Researcher: The target is a dinitrogenase iron-molybdenum cofactor biosynthesis domain-containing protein from Desulfurobacteriaceae: MKIAVPVTEDKRETEVTEFGRAPFFAIIEENNVRFVKNPGSEASSGAGVKASQFIINEGVEKVILKKPAGPHASSALEQAGIKVEIREGLKTLNEIF

The starting antibody Fv is: VH: QVQLQQSGPRLVRPSQTLSLTCAISGDSISSRFSASSWIRQSPSRGLEWLGRTTYGTSWKNYYAVSVKSRITVNPDTSRNQFTLQLNSVTPEDTALYYCARSNLRLIFFGGIPYWGQGTLVTVSS VL: QSALTQPASVSGSPGQSITISCTGTSSDVGDLDLASWYQQHPDKAPKVLLYDVDERASGVSSRFSGSKSGNTASLTISGLQAEDQADYHCSSSPSPDNWVFGGGTKLTVL

Modelled complex:
């Protein structure tokens, strides 16, 4: 299962952050992780929608978030069949492993 | 060259159901991430979005709060068209009705590039 | 009343630049992050000009540009031409089930 997590840095010890403007996504497949820049982070507008488009194009099947994405981003992820798991209190990427 | 052709009655009696059809050429109603909408226009209210049906992994419908209790937007994949049903109409539903198409990438950014020709519907006794 | 406020009319001469404003409130329509603009000639369907505040739709002249400041979006038309005479509508969608249009602005080219 390919999973995306919005993160602050491109390293394994990174903190998890909010979806739309996170600097990076951690892309996780069978305990392997890679980091990709989030095009939504630098957007002048529509950051959540742009982040969602990117996630869809990456073939992600699930996102793990510390809080819900905005209403349009949540709709885009749902329409693409991407599962959204909310983990309140989630602080670091290492907590997901 | 996506084109939208509307059809349906121009006169509807109060309390009846307004039904309109939008036929699509140059694209499929079930193209992934498509968005198919109905918008109406009247002198008193201007442009008013009514609702849409969208296709991702499944069909999802979104309706304006003002009409949510009375509206249905349905895709018809076999005929490559979509319909509007608006129940229990009153003279306040008299308007020029447009069908319109976009996709999820554009619709969430406010973009609706394809519009039908419009159907003026009068609701009166 | 519309939750998006536009001037009822504006006018300009050929070659001038004009700007049409669209103002919302955060309590009604949000901050217009995803504002769009439509041109409508008489007896025609609306035509999308701009979406996402300043992205031009396919085939739209670079004479049309958009901007936003706070909860006011602006459409600017430079090098005004006779065929620009039309109604112009702004719109915003704060959520998937909420899409609002401004009342429209009639542009007259003198």
């Amino acid at each position: 299962m390919k999973i995306a997590v919005p993160v602050t840095e491109d390293k394994r010890e990174t903190e998890v952050t909010e979806f739309g403007r996170a600097p990076f996504f951690a892309i996780i497949e069978e305990n392997n992780v890679r980091f990709v820049k989030n095009p939504g982070s630098e957007a002048s507008s529509g950051a959540g929608v742009k982040a969602s488009q990117f996630i869809i194009n990456e073939g992600v099947e699930k996102v793990i978030l510390k809080k819900p994405a905005g209403p349009h981003a949540s709709s885009a992820l749902e329409q693409a069949g991407i599962k959204v798991e909310i983990r309140e209190g989630l602080k670091t990427l290492n907590e997901i492993f | 060259q996506v084109q939208l052709q509307q059809s349906g009655p121009r006169l509807v009696r109060p309390s009846q159901t307004l039904s309109l059809t939008c036929a699509i050429s140059g694209d499929s109603i079930s193209s992934r991430f498509s968005a198919s909408s109905w918008i109406r226009q009247s002198p008193s209210r201007g442009l008013e979005w009514l609702g849409r049906t969208t296709y991702g992994t499944s069909w999802k419908n979104y309706y304006a709060v003002s009409v949510k209790s009375r509206i249905t937007v349905n895709p018809d994949t076999s005929r490559n068209q979509f319909t509007l049903q608006l129940n229990s109409v009153t003279p306040e539903d008299t308007a020029l009705y447009y069908c319109a198409r976009s996709n999820l990438r554009l619709i969430f950014f406010g973009g609706i590039p394809y519009w039908g020709q419009g159907t003026l519907v009068t609701v009166s006794s | 009343q519309s939750a998006l406020t536009q001037p009822a009319s504006v006018s300009g001469s050929p070659g001038q630049s004009i700007t049409i404003s669209c103002t919302g409130t955060s309590s009604d329509v949000g901050d217009l992050d995803l504002a769009s603009w439509y041109q409508q000639h008489p007896d025609k369907a609306p035509k999308v000009l701009l979406y996402d505040v300043d992205e031009r739709a396919s085939g739209v002249s670079s004479r049309f540009s958009g901007s936003k400041s706070g909860n006011t979006a602006s459409l600017t038309i430079s090098g005004l031409q006779a065929e620009d005479q039309a109604d112009y509508h702004c719109s915003s969608s704060p959520s998937p089930d909420n899409w609002v249009f401004g009342g429209g602005t009639k542009l007259t080219v003198l």

How does it sit?

Modeller: The structures and binding effects are all predictions, so experiments could disagree. Numbering runs sequentially along each chain, and residues not marked VH or VL belong to the target.

The Fv mainly covers helices. In CDR-H3, VH F108 rests against V49, H72, S75 and A76, and VH F109 against V49 and K50. VH F33 covers I56 and A80, while VH T54 hydrogen-bonds to Q79. Salt bridges join VH K60 to E78 and VL D52 to K50.

Researcher: What about VH F to I at position 33 and A to I at 35, with VL P to A at 94?

Modeller: This mutant is predicted to weaken binding. VH I33 keeps A80 but loses I56, and neither other new residue makes steady contact. The pose shifts, rearranging the hydrogen bonds to Q79.

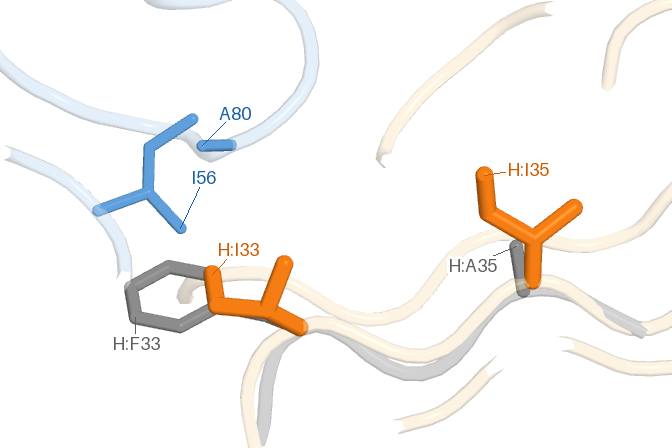
VH F to I at position 33 and A to I at 35 are overlaid near I56 and A80, with old side chains gray, new ones orange and target residues blue. Each close-up shows one of several predicted models, with close polar atoms joined by dashes; only those that persist from model to model count as bonds in the text.

Researcher: VH R to Q at position 32 and R to L at 105, with VL D to E at 52?

Modeller: Predicted binding is essentially unchanged, so the incumbent stays. VH Q32 gives up a hydrogen bond to A80, but VH L105 still meets Q53, and VL E52 preserves the charge pairing with K50.

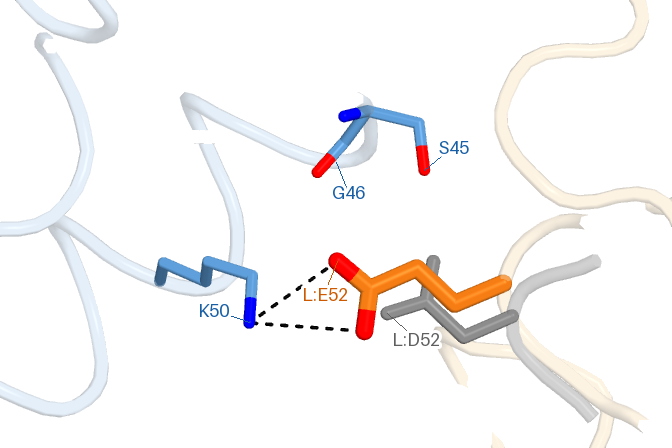
VL D to E at position 52 appears with S45, G46 and K50.

Researcher: VL L to F at position 34 and S to N at 93?

Modeller: The pair is computed to be unfavorable. In the incumbent, VL L34 grazes G46 and H72, and the VL S93 backbone hydrogen-bonds to H72. The mutant cannot be placed reliably, so contacts offer no explanation.

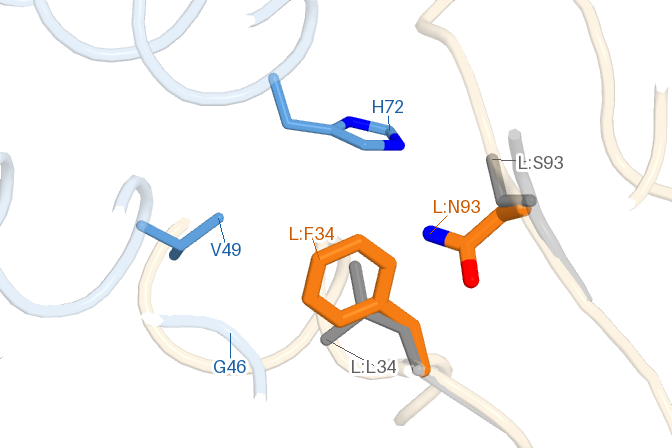
VL L to F at position 34 and S to N at 93 are laid onto the earlier pose near G46, V49 and H72.

Researcher: VH F to L at position 108, with VL S to L at 93?

Modeller: Binding is predicted to weaken. VH L108 retains V49 and A76 but loses H72 and S75, perhaps because leucine spans less surface than a ring. VL L93 keeps its backbone bond and adds packing against H72.

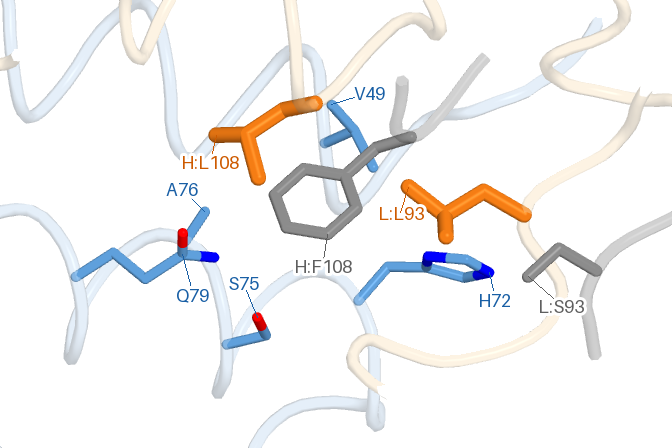
VH F to L at position 108 and VL S to L at 93 appear with V49, H72, S75 and A76.

Researcher: VH R to K at position 105, with VL D to N at 97?

Modeller: This is computed to be favorable and becomes the incumbent. VH residue 105 trades packing against Q53 for I56 and N57, adding a backbone hydrogen bond to N57. VH R52 also gains a bond to Q79. VL residue 97 has no lasting contact either way, though its contribution cannot be separated.

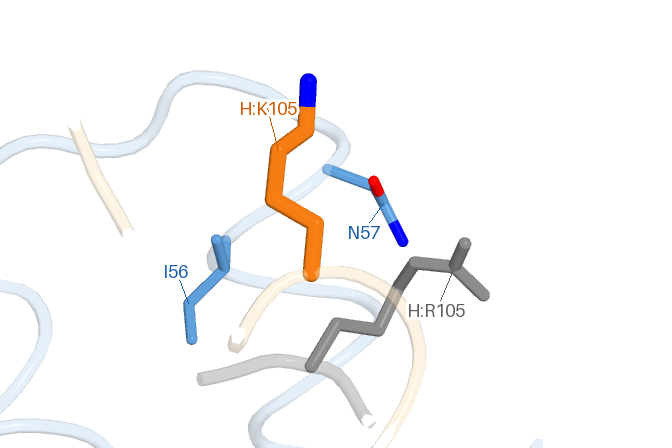
VH R to K at position 105 is overlaid beside I56 and N57.

Researcher: VH K to Y at position 105, with VL D to G at 33 and P to Y at 94?

Modeller: Together they are predicted to weaken binding greatly. VH Y105 lies against Q53, abandoning I56 and N57. VL G33 loses the aspartate's contacts with S45, and VL Y94 only brushes P71 and H72. Losing two separate footholds may explain the drop.

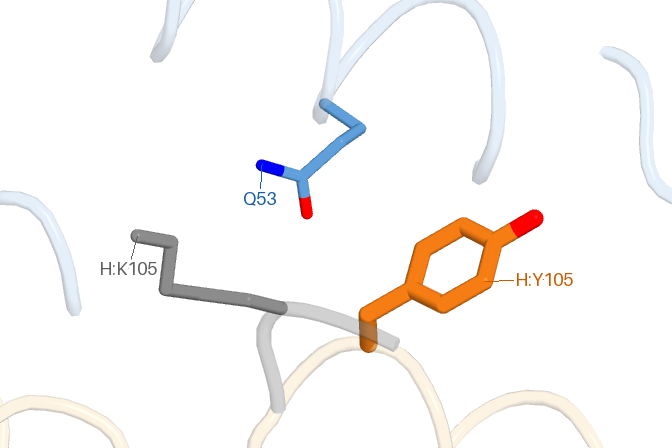
VH K to Y at position 105 is overlaid beside Q53.

Researcher: VH F to L at position 33 and I to S at 107, with VL D to A at 31?

Modeller: These are predicted to strengthen binding, and all carry forward. VH L33 keeps both I56 and A80, so that patch apparently needs no ring. The other two positions have little direct contact before or after. New hydrogen bonds, from VH T54 to Q79 and the VH L104 backbone to Q53, may contribute.

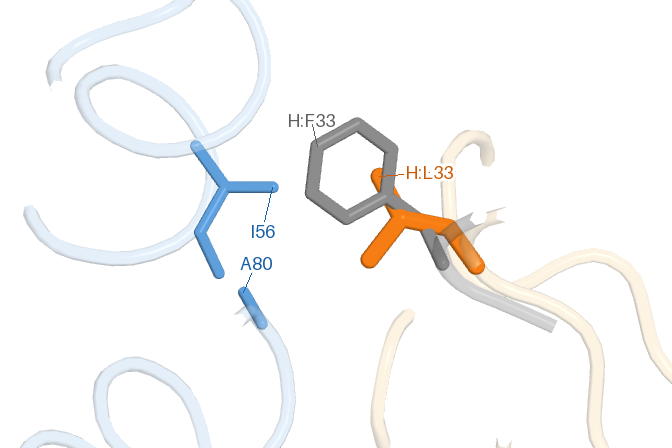
VH F to L at position 33 appears with I56 and A80.

Researcher: VH I to V at position 29 and F to L at 109?

Modeller: That mutant is computed to be unfavorable. VH residue 29 remains without steady contact, while VH L109 holds H72 but loses A76. The ring may be needed to reach both.

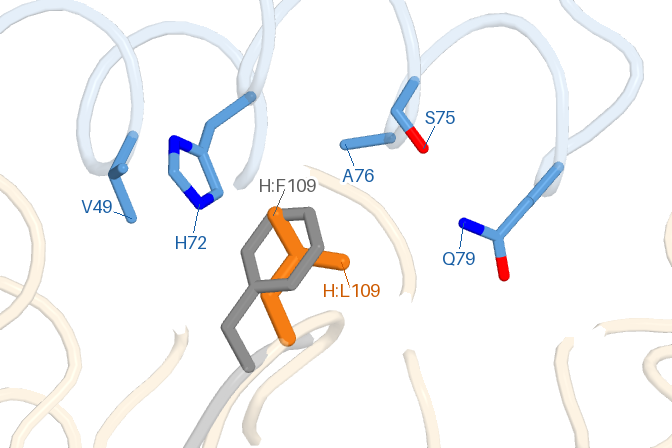
VH F to L at position 109 is shown near H72 and A76.

Researcher: VH T to G at position 54 and L to G at 106, with VL S to L at 93?

Modeller: The combination is computed to be strongly unfavorable. VH G54 loses Q79, and VL L93 exchanges serine's side-chain hydrogen bond to H72 for packing. VH residue 106 stays peripheral. The glycines might also loosen their loops.

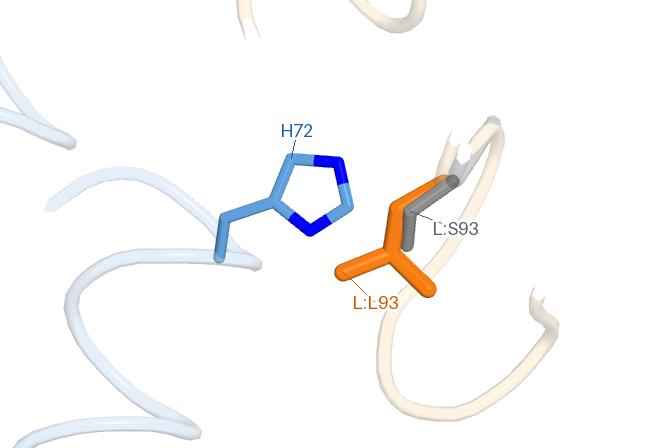
VL S to L at position 93 appears beside H72.

Researcher: VH T to V at position 54, with VL V to I at 29?

Modeller: Binding is predicted to strengthen, making this the incumbent. VH V54, similar in shape to threonine, replaces the hydrogen bond to Q79 with packing. VL residue 29 still makes no steady contact, but nearby VL A31 gains a backbone bond to G46, VL L32 meets H72, and VL D33 forms a salt bridge with K50. Either substitution could be responsible.

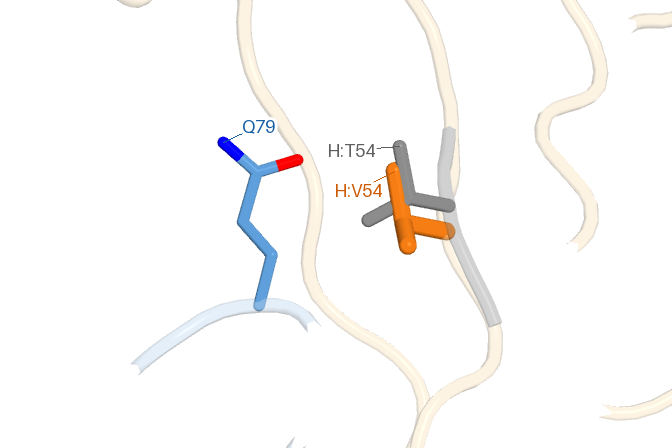
VH T to V at position 54 appears beside Q79.

Researcher: VH K to R at position 60, with VL A to D at 31?

Modeller: The pair is computed to be about neutral and is not kept. VH R60 adds a salt bridge and hydrogen bond to existing packing against E78, while VL D31 retains the G46 backbone bond. The extra bonds bring no evident net benefit.

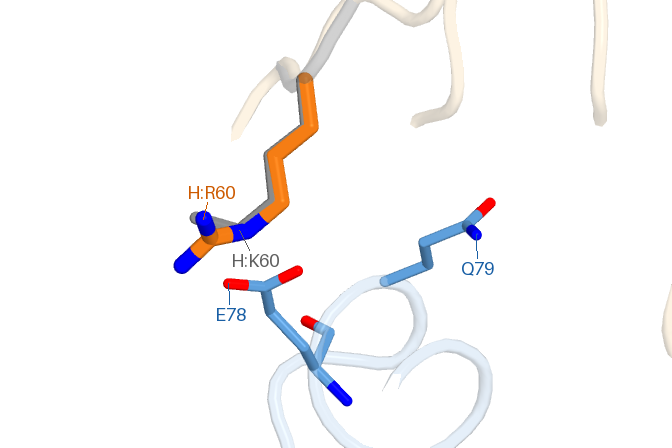
VH K to R at position 60 appears with E78 and Q79.

Researcher: VH L to K at position 104, with VL S to L at 93?

Modeller: This is predicted to weaken binding sharply. Both positions lose backbone hydrogen bonds, VH 104 to Q53 and VL 93 to H72. VH K105 also releases Q53, suggesting that the new side chains disturb loop placement.

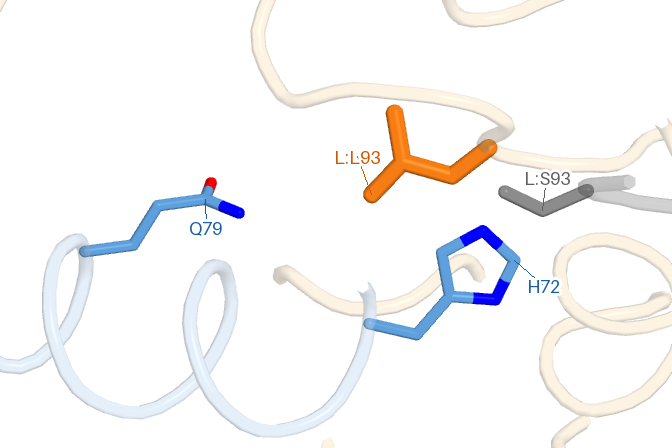
VL S to L at position 93 is shown with H72 and Q79.

Researcher: VH F to Y at position 108, with VL A to N at 31?

Modeller: These substitutions are computed to be unfavorable. Both positions keep their contacts, and VH Y108 even adds a hydrogen bond to Q79, so the contacts leave this unexplained.

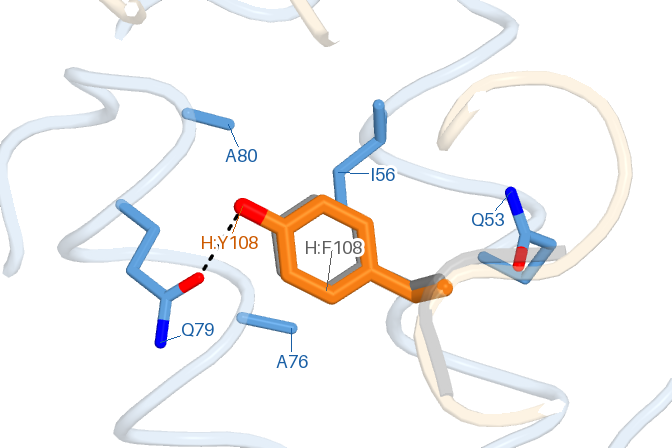
VH F to Y at position 108 appears among Q53, I56, A76 and Q79.

Researcher: VH F to Q at position 109, with VL L to V at 32 and S to V at 93?

Modeller: They are predicted to weaken binding greatly. All three original residues touch H72, so its surroundings may be disrupted, but the mutant's pose is too uncertain to tell.

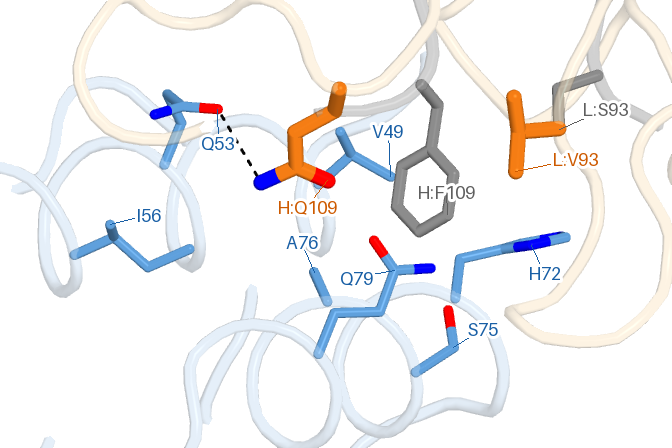
VH F to Q at position 109 and VL S to V at 93 are shown with target residues including H72 and A76.

Researcher: VH K to R at position 60 and K to L at 105?

Modeller: This mutant is computed to be unfavorable. VH R60 gains a salt bridge to E78. VH L105 trades backbone bonds to Q53 and N57 for packing against V49, S52, Q53, I56 and A76. The pose shifts, and VH L104 and VH F108 also lose their Q53 bonds, which the added packing seemingly cannot repay.

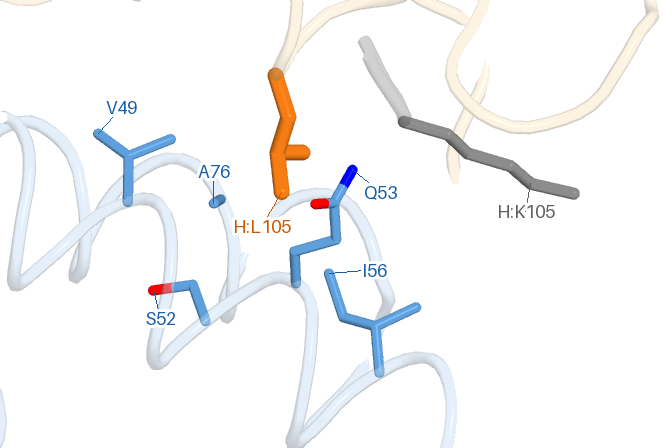
VH K to L at position 105 is overlaid among V49, S52, Q53, I56 and A76.

Researcher: Which design comes out best?

Modeller: The incumbent, carrying VH L33, V54, K105 and S107 with VL I29, A31 and N97. Together these are predicted to strengthen binding greatly over the start, with a confidently modelled interface: VH: QVQLQQSGPRLVRPSQTLSLTCAISGDSISSRLSASSWIRQSPSRGLEWLGRTVYGTSWKNYYAVSVKSRITVNPDTSRNQFTLQLNSVTPEDTALYYCARSNLKLSFFGGIPYWGQGTLVTVSS VL: QSALTQPASVSGSPGQSITISCTGTSSDIGALDLASWYQQHPDKAPKVLLYDVDERASGVSSRFSGSKSGNTASLTISGLQAEDQADYHCSSSPSPNNWVFGGGTKLTVL

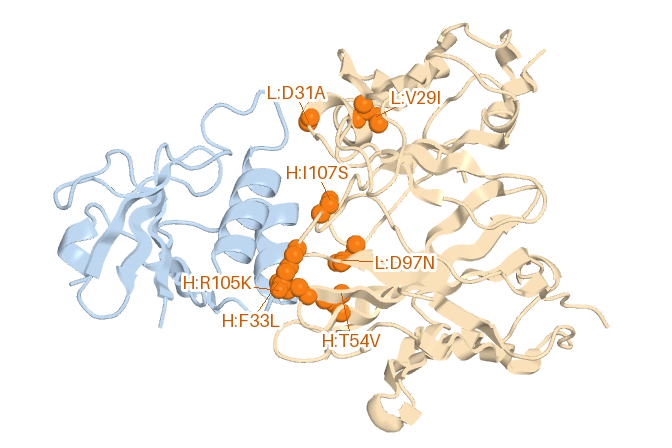
The final complex shows the target in pale blue and the binder in pale orange, with changed side chains as orange spheres.

Researcher: What does this target want from a binder?

Modeller: The predictions favor hydrophobic cover on its helices: phenylalanines at VH 108 and 109 over I56, H72, A76 and Q79, leucine at VH 33 against I56 and A80, and valine at VH 54 beside Q79. They also favor CDR-H3 backbone bonds to Q53 and N57, with leucine at VH 104 and lysine at VH 105. A small serine suits VL 93 beside H72, and aspartate suits VL 33 near S45 and K50.

Because substitutions come in groups, these preferences are inferences. The predictions argue against replacing either phenylalanine, enlarging VL 93, putting glycine at contact positions, or gaining packing at the expense of backbone hydrogen bonds.